User: My target is a DUF5753 domain-containing protein from Actinomycetes: MGPAGEFHLLVAALRADRADVESYSRVLSETLGDALPPGMVEIDRRRSFADRVAGRTGQPIEVRVSTPHQLLVLTAARSGGVTAEIRQVVRGVVISRREAGVEEWVTVLAEELQALASRDAKAREALSRLLGG
My starting binder is an antibody Fv: VH: QVQLVQSGAEVKKPGASVKVSCKASGYTLTKSAINWMRQAPGQGLEWMGWIMDLFGETTYADKFQGRVTFTLDTSISTAYMELSRLRSDDTAVYYCARDDNGDSGEPDGIGIWGQGTLVTVSS VL: DVVMTQSPLSLPVTLGQPASISCRSSQSTKNEYGIDTLHWYLQKPGQSPQLLIYLVSNRASGVPDRFSGSGSGTDFTLKISRVEAEDVGVYYCMQLLEDYDTFGQGTKLEIK

Predicted starting complex, target first:
């Protein structure tokens, strides 16, 4: 299977079963986990009083993925789905933001992970495992 | 409250090297790009380049390419700028600076600056 | 190379009067999304530069509303509606594009 076919599989593998923040946070934190550089994935959570008493980490409400030139954001929508944003970054400075479709958001994430894998052996191994290889 | 605290003033001879430190508090350096600027006495600001360790990104302004090196020691939250083969016209105050967009990721600018480090190059 | 040209370079102003500083870029400051990446800094005597305005017209935290920025493409303006003593210092425009940053030469604001 050529590079285009591998990329398509990567996009499919990154797509969560449900279009919500919890599902994407699980894919990014649990599936890719330690293979990603520390701080690349940040998850904001809403923690109720009951959650704190029970020691639970709370409901994820936003996921932010940092890449060299973009910040990819999924935020819980009031309607129960997600709002996906792509923000441009120049030298760590966010200089613009735009709403994107979830499909575009996942495609851009896949592109960034593939670029990371080209220069990081841990990331390459993690993506290979994700693809079944 | 993110702060950048720089090392103290240095006096160097031409041909030597200088290494300026920039210690961050309140955040890890891997989350932000650190920009380096300088300002010669009575002159304007000059950008030297930037570093972000998260992806191994480093850019040096053309004027300093080959003479400057940026490094990070994330274990002590400290960035370094080393300038070699110093000349008298390298006498300047050197600044480290980063974005002020913090955890929010909202659009912003380079809003957090160190106090500056005077480097004097004289024979 | 991009050149940022400020005018005037010296700006004596009477307290309470308005002030205006121009910044002209030799090339567009817009990024690939059409956003002008033009910022303004104030360096008060003996201090580090402080961010005043980001992305043309947005005031940084703590900046009084008497400061405003405007412009597009290559021509930008910083205005102070009523100059106060604390506004003394050198004002720099700066553009933030990939692979290079360029500062203007500075405008020294003084109370006359």
């Amino acid at each position: 299977m050529g590079p285009a076919g591998e990329f398509h599989l990567l996009v499919a593998a990154l797509r969560a079963d449900r279009a919500d923040v919890e599902s994407y946070s699980r894919v990014l934190s649990e599936t890719l986990g330690d293979a990603l550089p520390p701080g690349m994935v940040e998850i904001d959570r809403r923690r109720s009083f009951a959650d704190r008493v029970a020691g639970r980490t709370g409901q994820p409400i936003e996921v932010r993925v940092s890449t060299p030139h973009q910040l990819l954001v999924l935020t819980a929508a009031r309607s129960g789905g997600v709002t996906a944003e792509i923000r441009q970054v120049v030298r760590g400075v966010v200089i613009s933001r735009r709403e994107a479709g979830v499909e575009e958001w996942v495609t851009v994430l896949a592109e960034e992970l593939q670029a990371l894998a080209s220069r990081d052996a841990k990331a390459r191994e993690a993506l290979s495992r994700l693809l079944g290889g | 409250q993110v702060q950048l605290v720089q090392s103290g003033a240095e006096v160097k001879k031409p041909g030597a090297s200088v290494k300026v430190s920039c210690k961050a508090s309140g955040y890890t350096l891997t989350k932000s790009a650190i920009n380096w600027m300088r300002q010669a006495p009575g002159q304007g600001l000059e950008w030297m380049g930037w570093i972000m360790d998260l992806f191994g990104e480093t850019t040096y302004a053309d004027k300093f390419q080959g003479r400057v090196t940026f490094t990070l020691d994330t274990s002590i939250s400290t960035a370094y700028m080393e300038l070699s083969r110093l000349r008298s016209d390298d006498t300047a105050v050197y600044y480290c600076a980063r974005d002020d967009n913090g955890d929010s990721g909202e659009p912003d600018g380079i809003g957090i600056w160190g106090q500056g480090t005077l480097v004097t190059v004289s024979s | 190379d991009v050149v940022m040209t400020q005018s005037p370079l010296s700006l004596p102003v009477t307290l309470g009067q308005p002030a205006s500083i121009s910044c002209r870029s030799s090339q567009s400051t817009k990024n690939e999304y059409g956003i002008d990446t033009l910022h303004w800094y104030l360096q008060k005597p003996g201090q580090s530069p402080q961010l005043l305005i980001y992305l043309v017209s947005n005031r940084a935290s703590g900046v009084p509303d008497r400061f405003s920025g405007s412009g597009s493409g290559t021509d930008f303006t910083l205005k102070i509606s009523r100059v106060e003593a604390e506004d003394v210092g050198v004002y720099y425009c700066m553009q933030l594009l990939e692979d290079y940053d360029t500062f203007g030469q500075g405008t020294k604001l003084e109370i006359k």
Where does it sit?

Advisor: Its modelled site centres on the target's R91–G92 loop and the strands on either side. I mark binder residues H: or L:, numbered sequentially along each chain, and leave target residues unprefixed. R91 lies against H:A33, H:W47 and H:W50 and forms a salt bridge with L:D101. CDR-H3 reaches R87 and V93–R97, while H:K31 pairs with E42. All structures and outcomes here are computed predictions, not measurements.

User: Taking that as the baseline, how does a variant with H:A33P, H:M52I, H:S104Y and H:G105S stack up?

Advisor: Far behind in predicted binding. In the baseline, H:A33 touches R91, H:M52 has no steady partner, and the backbones of H:S104 and H:G105 hydrogen-bond to R87. The variant cannot be placed reliably. Adding proline and removing glycine both restrict the backbone, which may distort these loops.

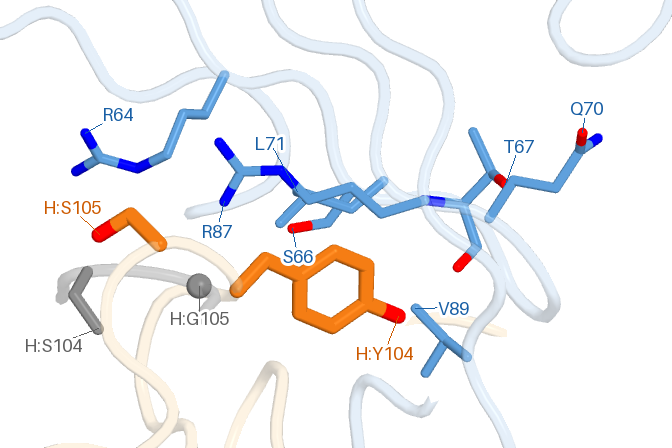
H:S104Y and H:G105S are overlaid on the baseline pose near R64, L71 and R87, with old side chains gray, new ones orange and target residues blue. Here and below, any dashes link polar atoms that lie close in one sampled model; a bond that most other predictions lack is treated as absent in the text.

User: Is H:M52W with H:D103N likely to gain or lose affinity?

Advisor: It is predicted to lose a great deal. H:M52 has no stable contact to give up, while H:D103 bonds to R64 through its backbone and sits near the like-charged E42. Removing that repulsion sounds useful, but the variant's placement is too uncertain for contacts to explain the loss.

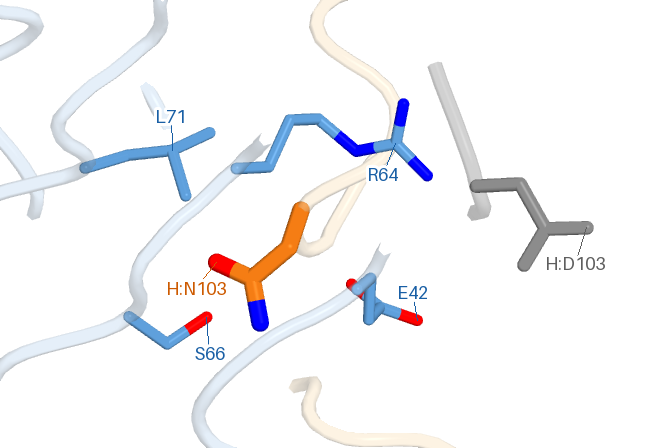
H:D103N is superimposed on the baseline pose beside E42, R64, S66 and L71.

User: Does H:P107V with L:Y100F help or hurt?

Advisor: It hurts predicted binding badly. H:P107 rests against V94 and R97 in the baseline, and L:Y100 only grazes R91. No dependable pose emerges afterward. Proline's ring or tyrosine's hydroxyl might support a loop's shape, but their effects cannot be separated.

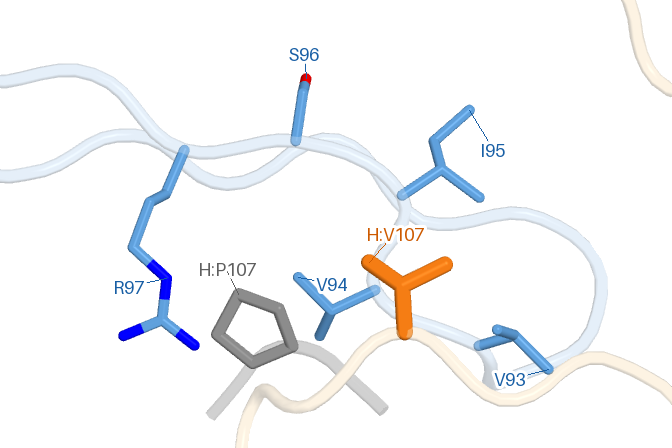
H:P107V is shown with the target stretch from V93 to R97.

User: With H:M52W, H:D99N and H:S104G, does the binder become less sticky?

Advisor: No, it is predicted to become stickier, and this is the new baseline. Where methionine has no steady contact, H:W52 lies against P68, R91 and G92, its broad ring plausibly filling space between the target's loops. H:N99 keeps the V93 contact, and H:G104 keeps the backbone bond to R87.

Nearby, H:A33 gains a backbone bond with R91, H:S32 meets G92 and H:K31 meets G39, although H:W47 loses R91, H:L54 loses P37 and H:G105 loses R87. Since H:M52W also appears in a much poorer variant, its value seems to depend on the accompanying substitutions.

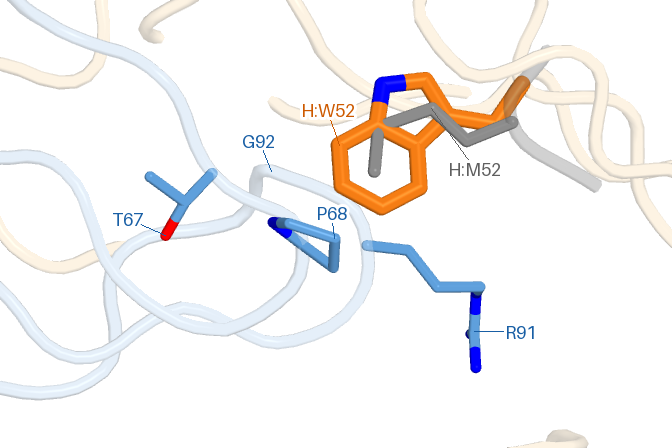
H:M52W is shown with T67, P68, R91 and G92.

User: How do H:A33Y, H:N99L, L:N31Y and L:D101L together compare with that baseline?

Advisor: Far behind it in the predictions. The original residues contact R91, V93, I95 (faintly) and R91, respectively, and the new contacts are unresolved. Leucine cannot replace the L:D101 salt bridge, and tyrosine at H:33 may crowd the same arginine.

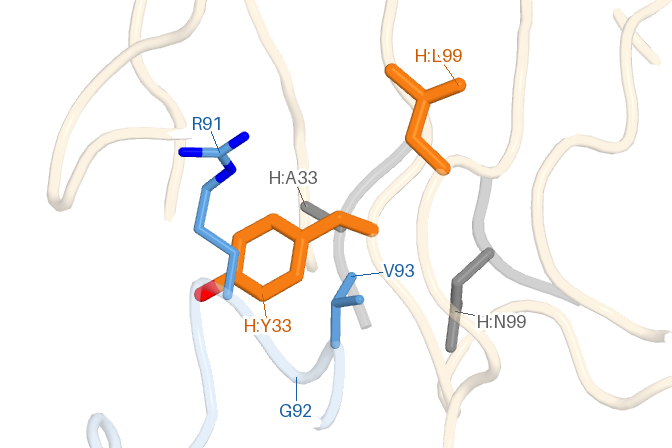
H:A33Y and H:N99L are laid onto the baseline pose beside R91, G92 and V93.

User: Assess whether H:F55M with H:D108L gains or loses affinity.

Advisor: A large loss is expected. The H:F55 ring in CDR-H2 covers T67 and P68, and H:D108 pairs backbone to backbone with V94. The variant has no trustworthy pose. Leucine could in principle keep that bond, so altered loop shape or the missing ring may be responsible.

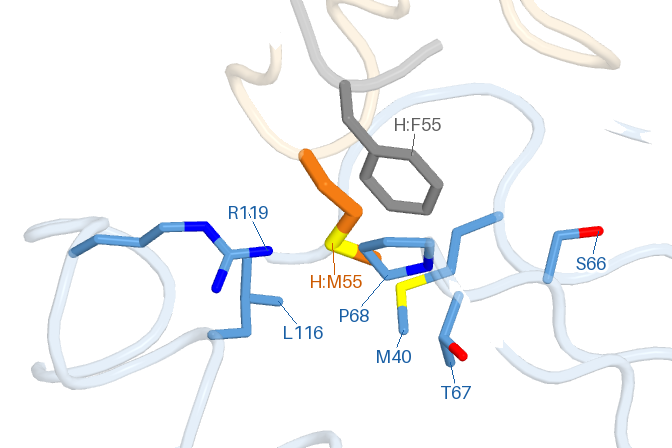
H:F55M is shown among M40, T67, P68, L116 and R119.

User: Does combining H:A33F, H:N99G, L:N31Q and L:I35Y help or hurt?

Advisor: It hurts severely, by prediction. In the baseline, H:A33 holds R91, H:N99 meets V93, and L:I35 sits against I95, which L:N31 just brushes. The new arrangement is uncertain. An aromatic ring at H:33 again accompanies a large loss, which suggests crowding without proving it.

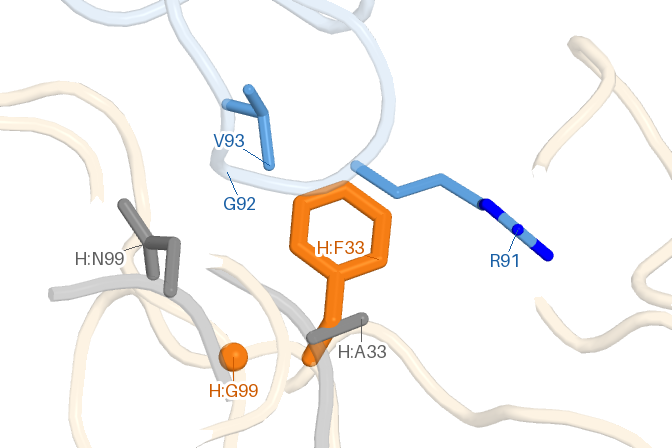
H:A33F and H:N99G appear with R91, G92 and V93.

User: Do H:D103N and L:L97G make the binder less sticky?

Advisor: No, it is modelled as stickier, and both substitutions join the baseline. H:D103 only skims R64 and L71, and H:N103 has no steady contact. L:G97 keeps the backbone bond to R91, which needs no side chain, while H:K31 loses G39. These contacts don't explain the gain.

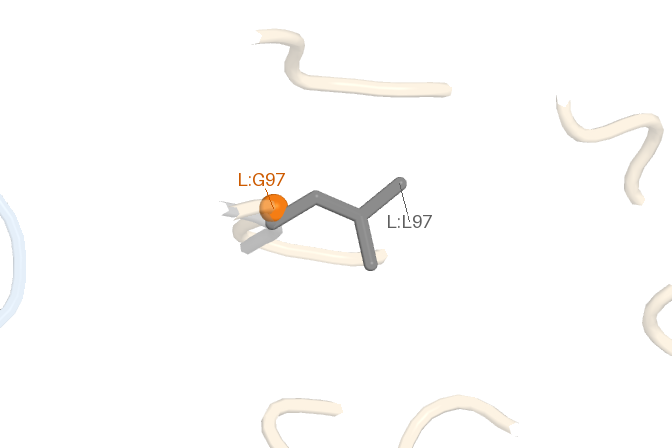
L:L97G is shown with no target residue close enough to draw.

User: Where does a variant with H:W52M, H:E106K and L:I35V stand?

Advisor: Far behind the baseline in computed binding. Methionine at H:52 keeps R91 but loses P68 and G92, and H:S32 also leaves G92. H:K106 replaces the salt bridge to R97 with a glancing contact between like charges. The shorter L:V35 hardly reaches I95. Any of these could contribute.

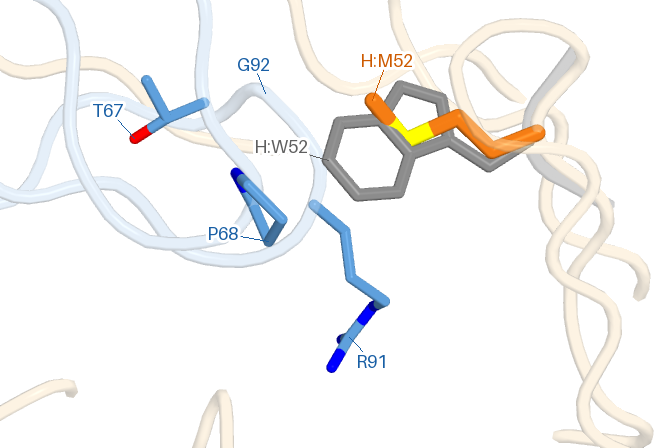
H:W52M appears beside T67, P68, R91 and G92.

User: Is affinity likely to rise or fall with H:F55L, L:Y33N, L:G97L and L:D99Q?

Advisor: It is predicted to fall sharply. In the baseline, H:F55 contacts P37, T67 and P68, L:Y33 leans on Q88, L:G97 bonds to R91, and L:D99 grazes it. The variant cannot be positioned with confidence, though losing both aromatic surfaces is a plausible cost.

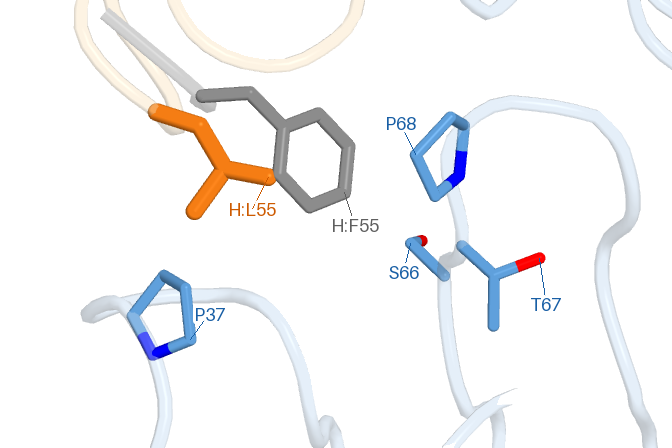
H:F55L is overlaid on the baseline pose near P37, S66, T67 and P68.

User: Do H:K31N and H:L54S help or hurt?

Advisor: They hurt modelled binding greatly. H:K31 forms the salt bridge with E42, and H:L54 touches G39. Their replacements' contacts are unclear, but asparagine lacks the charge and serine offers less nonpolar surface, so this edge of the interface may loosen.

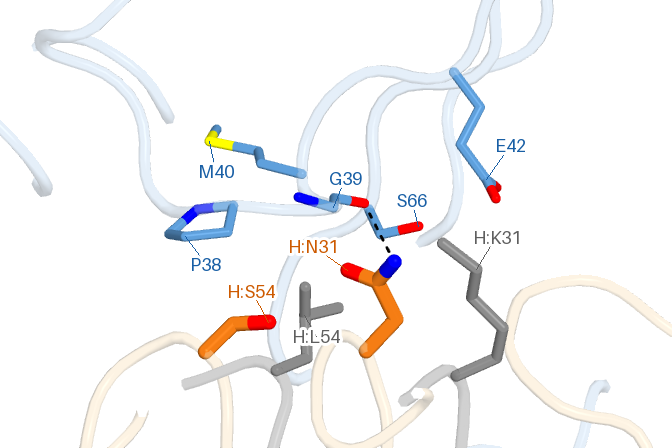
H:K31N and H:L54S are shown with P38, G39, M40 and E42.

User: With H:K31H and H:D108F, is the binder less sticky?

Advisor: Yes, it is predicted to be less sticky. H:H31 still touches E42 and bonds to the G39 backbone, but the salt bridge disappears. H:F108 spreads over V94 through R97 but loses the backbone bond to V94. Elsewhere, H:L54 gains P37, and H:N99 and H:N101 bond to G92. The lost pairings may matter more than the added contact.

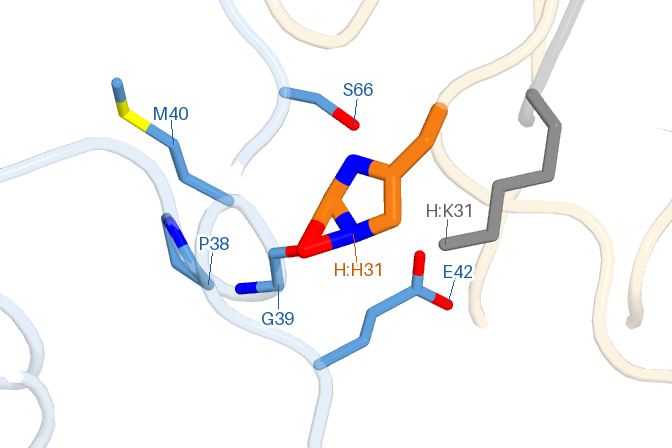
H:K31H appears near G39, M40, E42 and S66.

User: How does the set H:F55Y, H:D108Y, L:Y33F and L:G97A stack up?

Advisor: Far behind in predicted binding. The baseline's rings meet P37, T67, P68 and Q88, while H:D108 and L:G97 make backbone bonds to V94 and R91. Without a reliable pose, the cause stays open, although every variant replacing H:D108 so far fares worse.

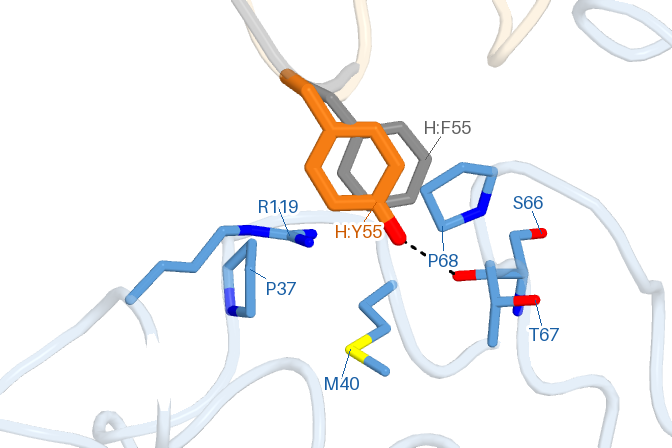
H:F55Y is shown among P37, M40, T67, P68 and R119.

User: Would H:G104Y, H:G105S and L:G97L gain or lose affinity?

Advisor: They are expected to lose affinity. Where H:G104 now only brushes R87, H:Y104 bonds to it through the backbone and touches L71. H:S105 and L:L97 preserve the backbone bonds to R97 and R91. The contacts don't account for the loss; perhaps the glycines let the loops bend with less strain.

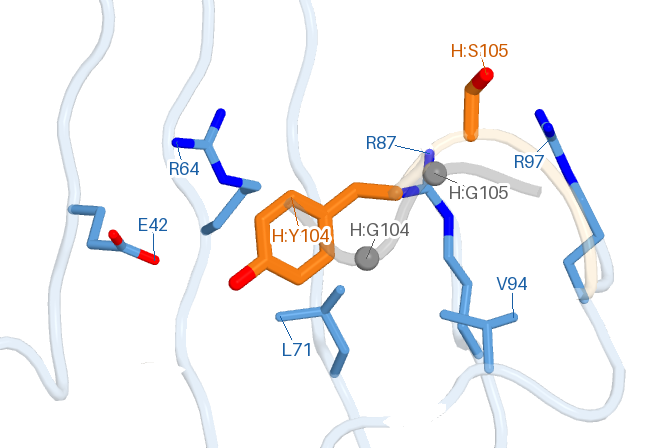
H:G104Y and H:G105S appear with R64, L71, R87 and R97.

User: Does H:E106Q with L:I35P help or hurt?

Advisor: Neither. Predicted binding is about level, so the baseline stays. H:Q106 gives up the R97 salt bridge, L:P35 keeps the I95 contact, and L:N31 settles against I95 too. The bridge may be dispensable, or the added packing may offset its loss.

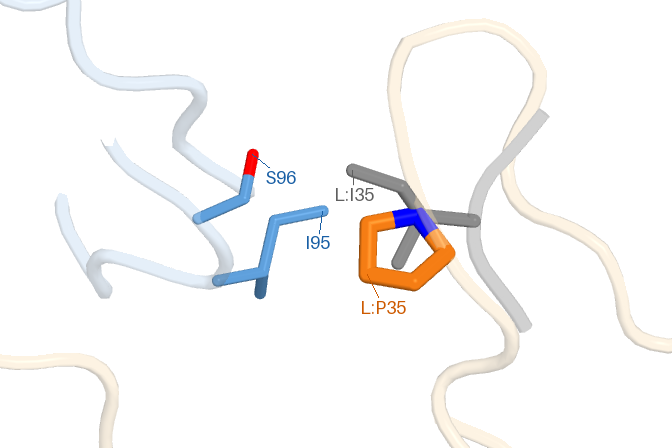
L:I35P is shown beside I95 and S96.

User: With H:N101D, H:G105D, H:P107L and L:N31T, does the binder become less sticky?

Advisor: No, stickier in the predictions, and this becomes the baseline. H:D105 keeps the backbone bond to R97 and adds a salt bridge with R87, despite lying near the like-charged E62. H:L107 retains V94, I95 and S96 but leaves R97. L:T31 rests on I95, which asparagine only grazes. Neither residue at H:101 has a steady contact.

H:N103 also gains a hydrogen bond to R64, and L:Y33 one to Q70, while H:E106 loses its R97 bridge. The new charge pair and closer I95 packing plausibly help, but no substitution is isolated.

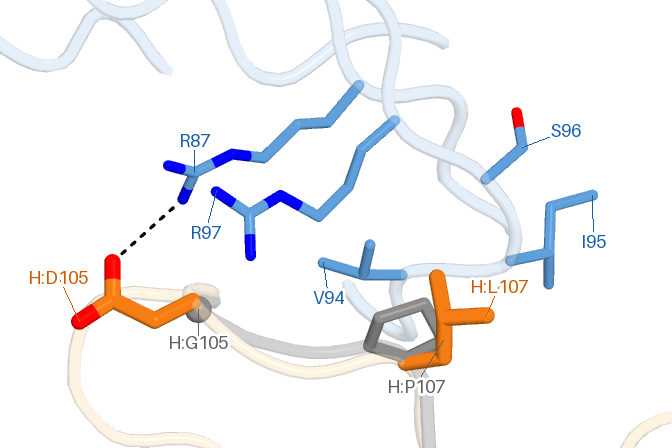
H:P107L and H:G105D are shown with R87 and V94 through R97.

User: Which design is best overall?

Advisor: This last baseline, predicted to bind far better than the start, with moderate confidence in its interface. It carries H:M52W, H:D99N, H:N101D, H:D103N, H:S104G, H:G105D, H:P107L, L:N31T and L:L97G.
Its sequence is: VH: QVQLVQSGAEVKKPGASVKVSCKASGYTLTKSAINWMRQAPGQGLEWMGWIWDLFGETTYADKFQGRVTFTLDTSISTAYMELSRLRSDDTAVYYCARNDDGNGDELDGIGIWGQGTLVTVSS VL: DVVMTQSPLSLPVTLGQPASISCRSSQSTKTEYGIDTLHWYLQKPGQSPQLLIYLVSNRASGVPDRFSGSGSGTDFTLKISRVEAEDVGVYYCMQLGEDYDTFGQGTKLEIK

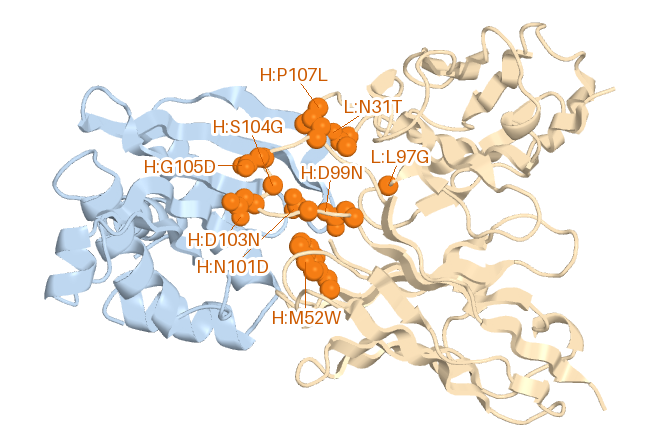
The whole final complex shows the target in pale blue and the binder in pale orange, with side chains that differ from the start as orange spheres.

User: What does this target want from a binder?

Advisor: The predictions favor enclosing R91 with a small H:A33, aromatic H:W50 and H:W52, an acidic L:D101 and backbone bonds from CDR-L3. They favor nonpolar surface along V90 and V93–I95, supplied by L:L96, H:L107, L:I35 and L:L55, and rings at H:55 and L:33 against P68 and Q88. Around that core, they favor lysine at H:31 for E42, aspartate at H:105 for R87 and asparagine at H:103 for R64, with H:D108 keeping its backbone bond to V94.

Because the substitutions come in groups, these preferences are inferences. The predictions argue against bulk at H:33, replacing the glycines at H:104 and L:97, changing H:F55 or H:D108, and sacrificing the E42 or R91 salt bridges. The bridge to R97 appears more expendable.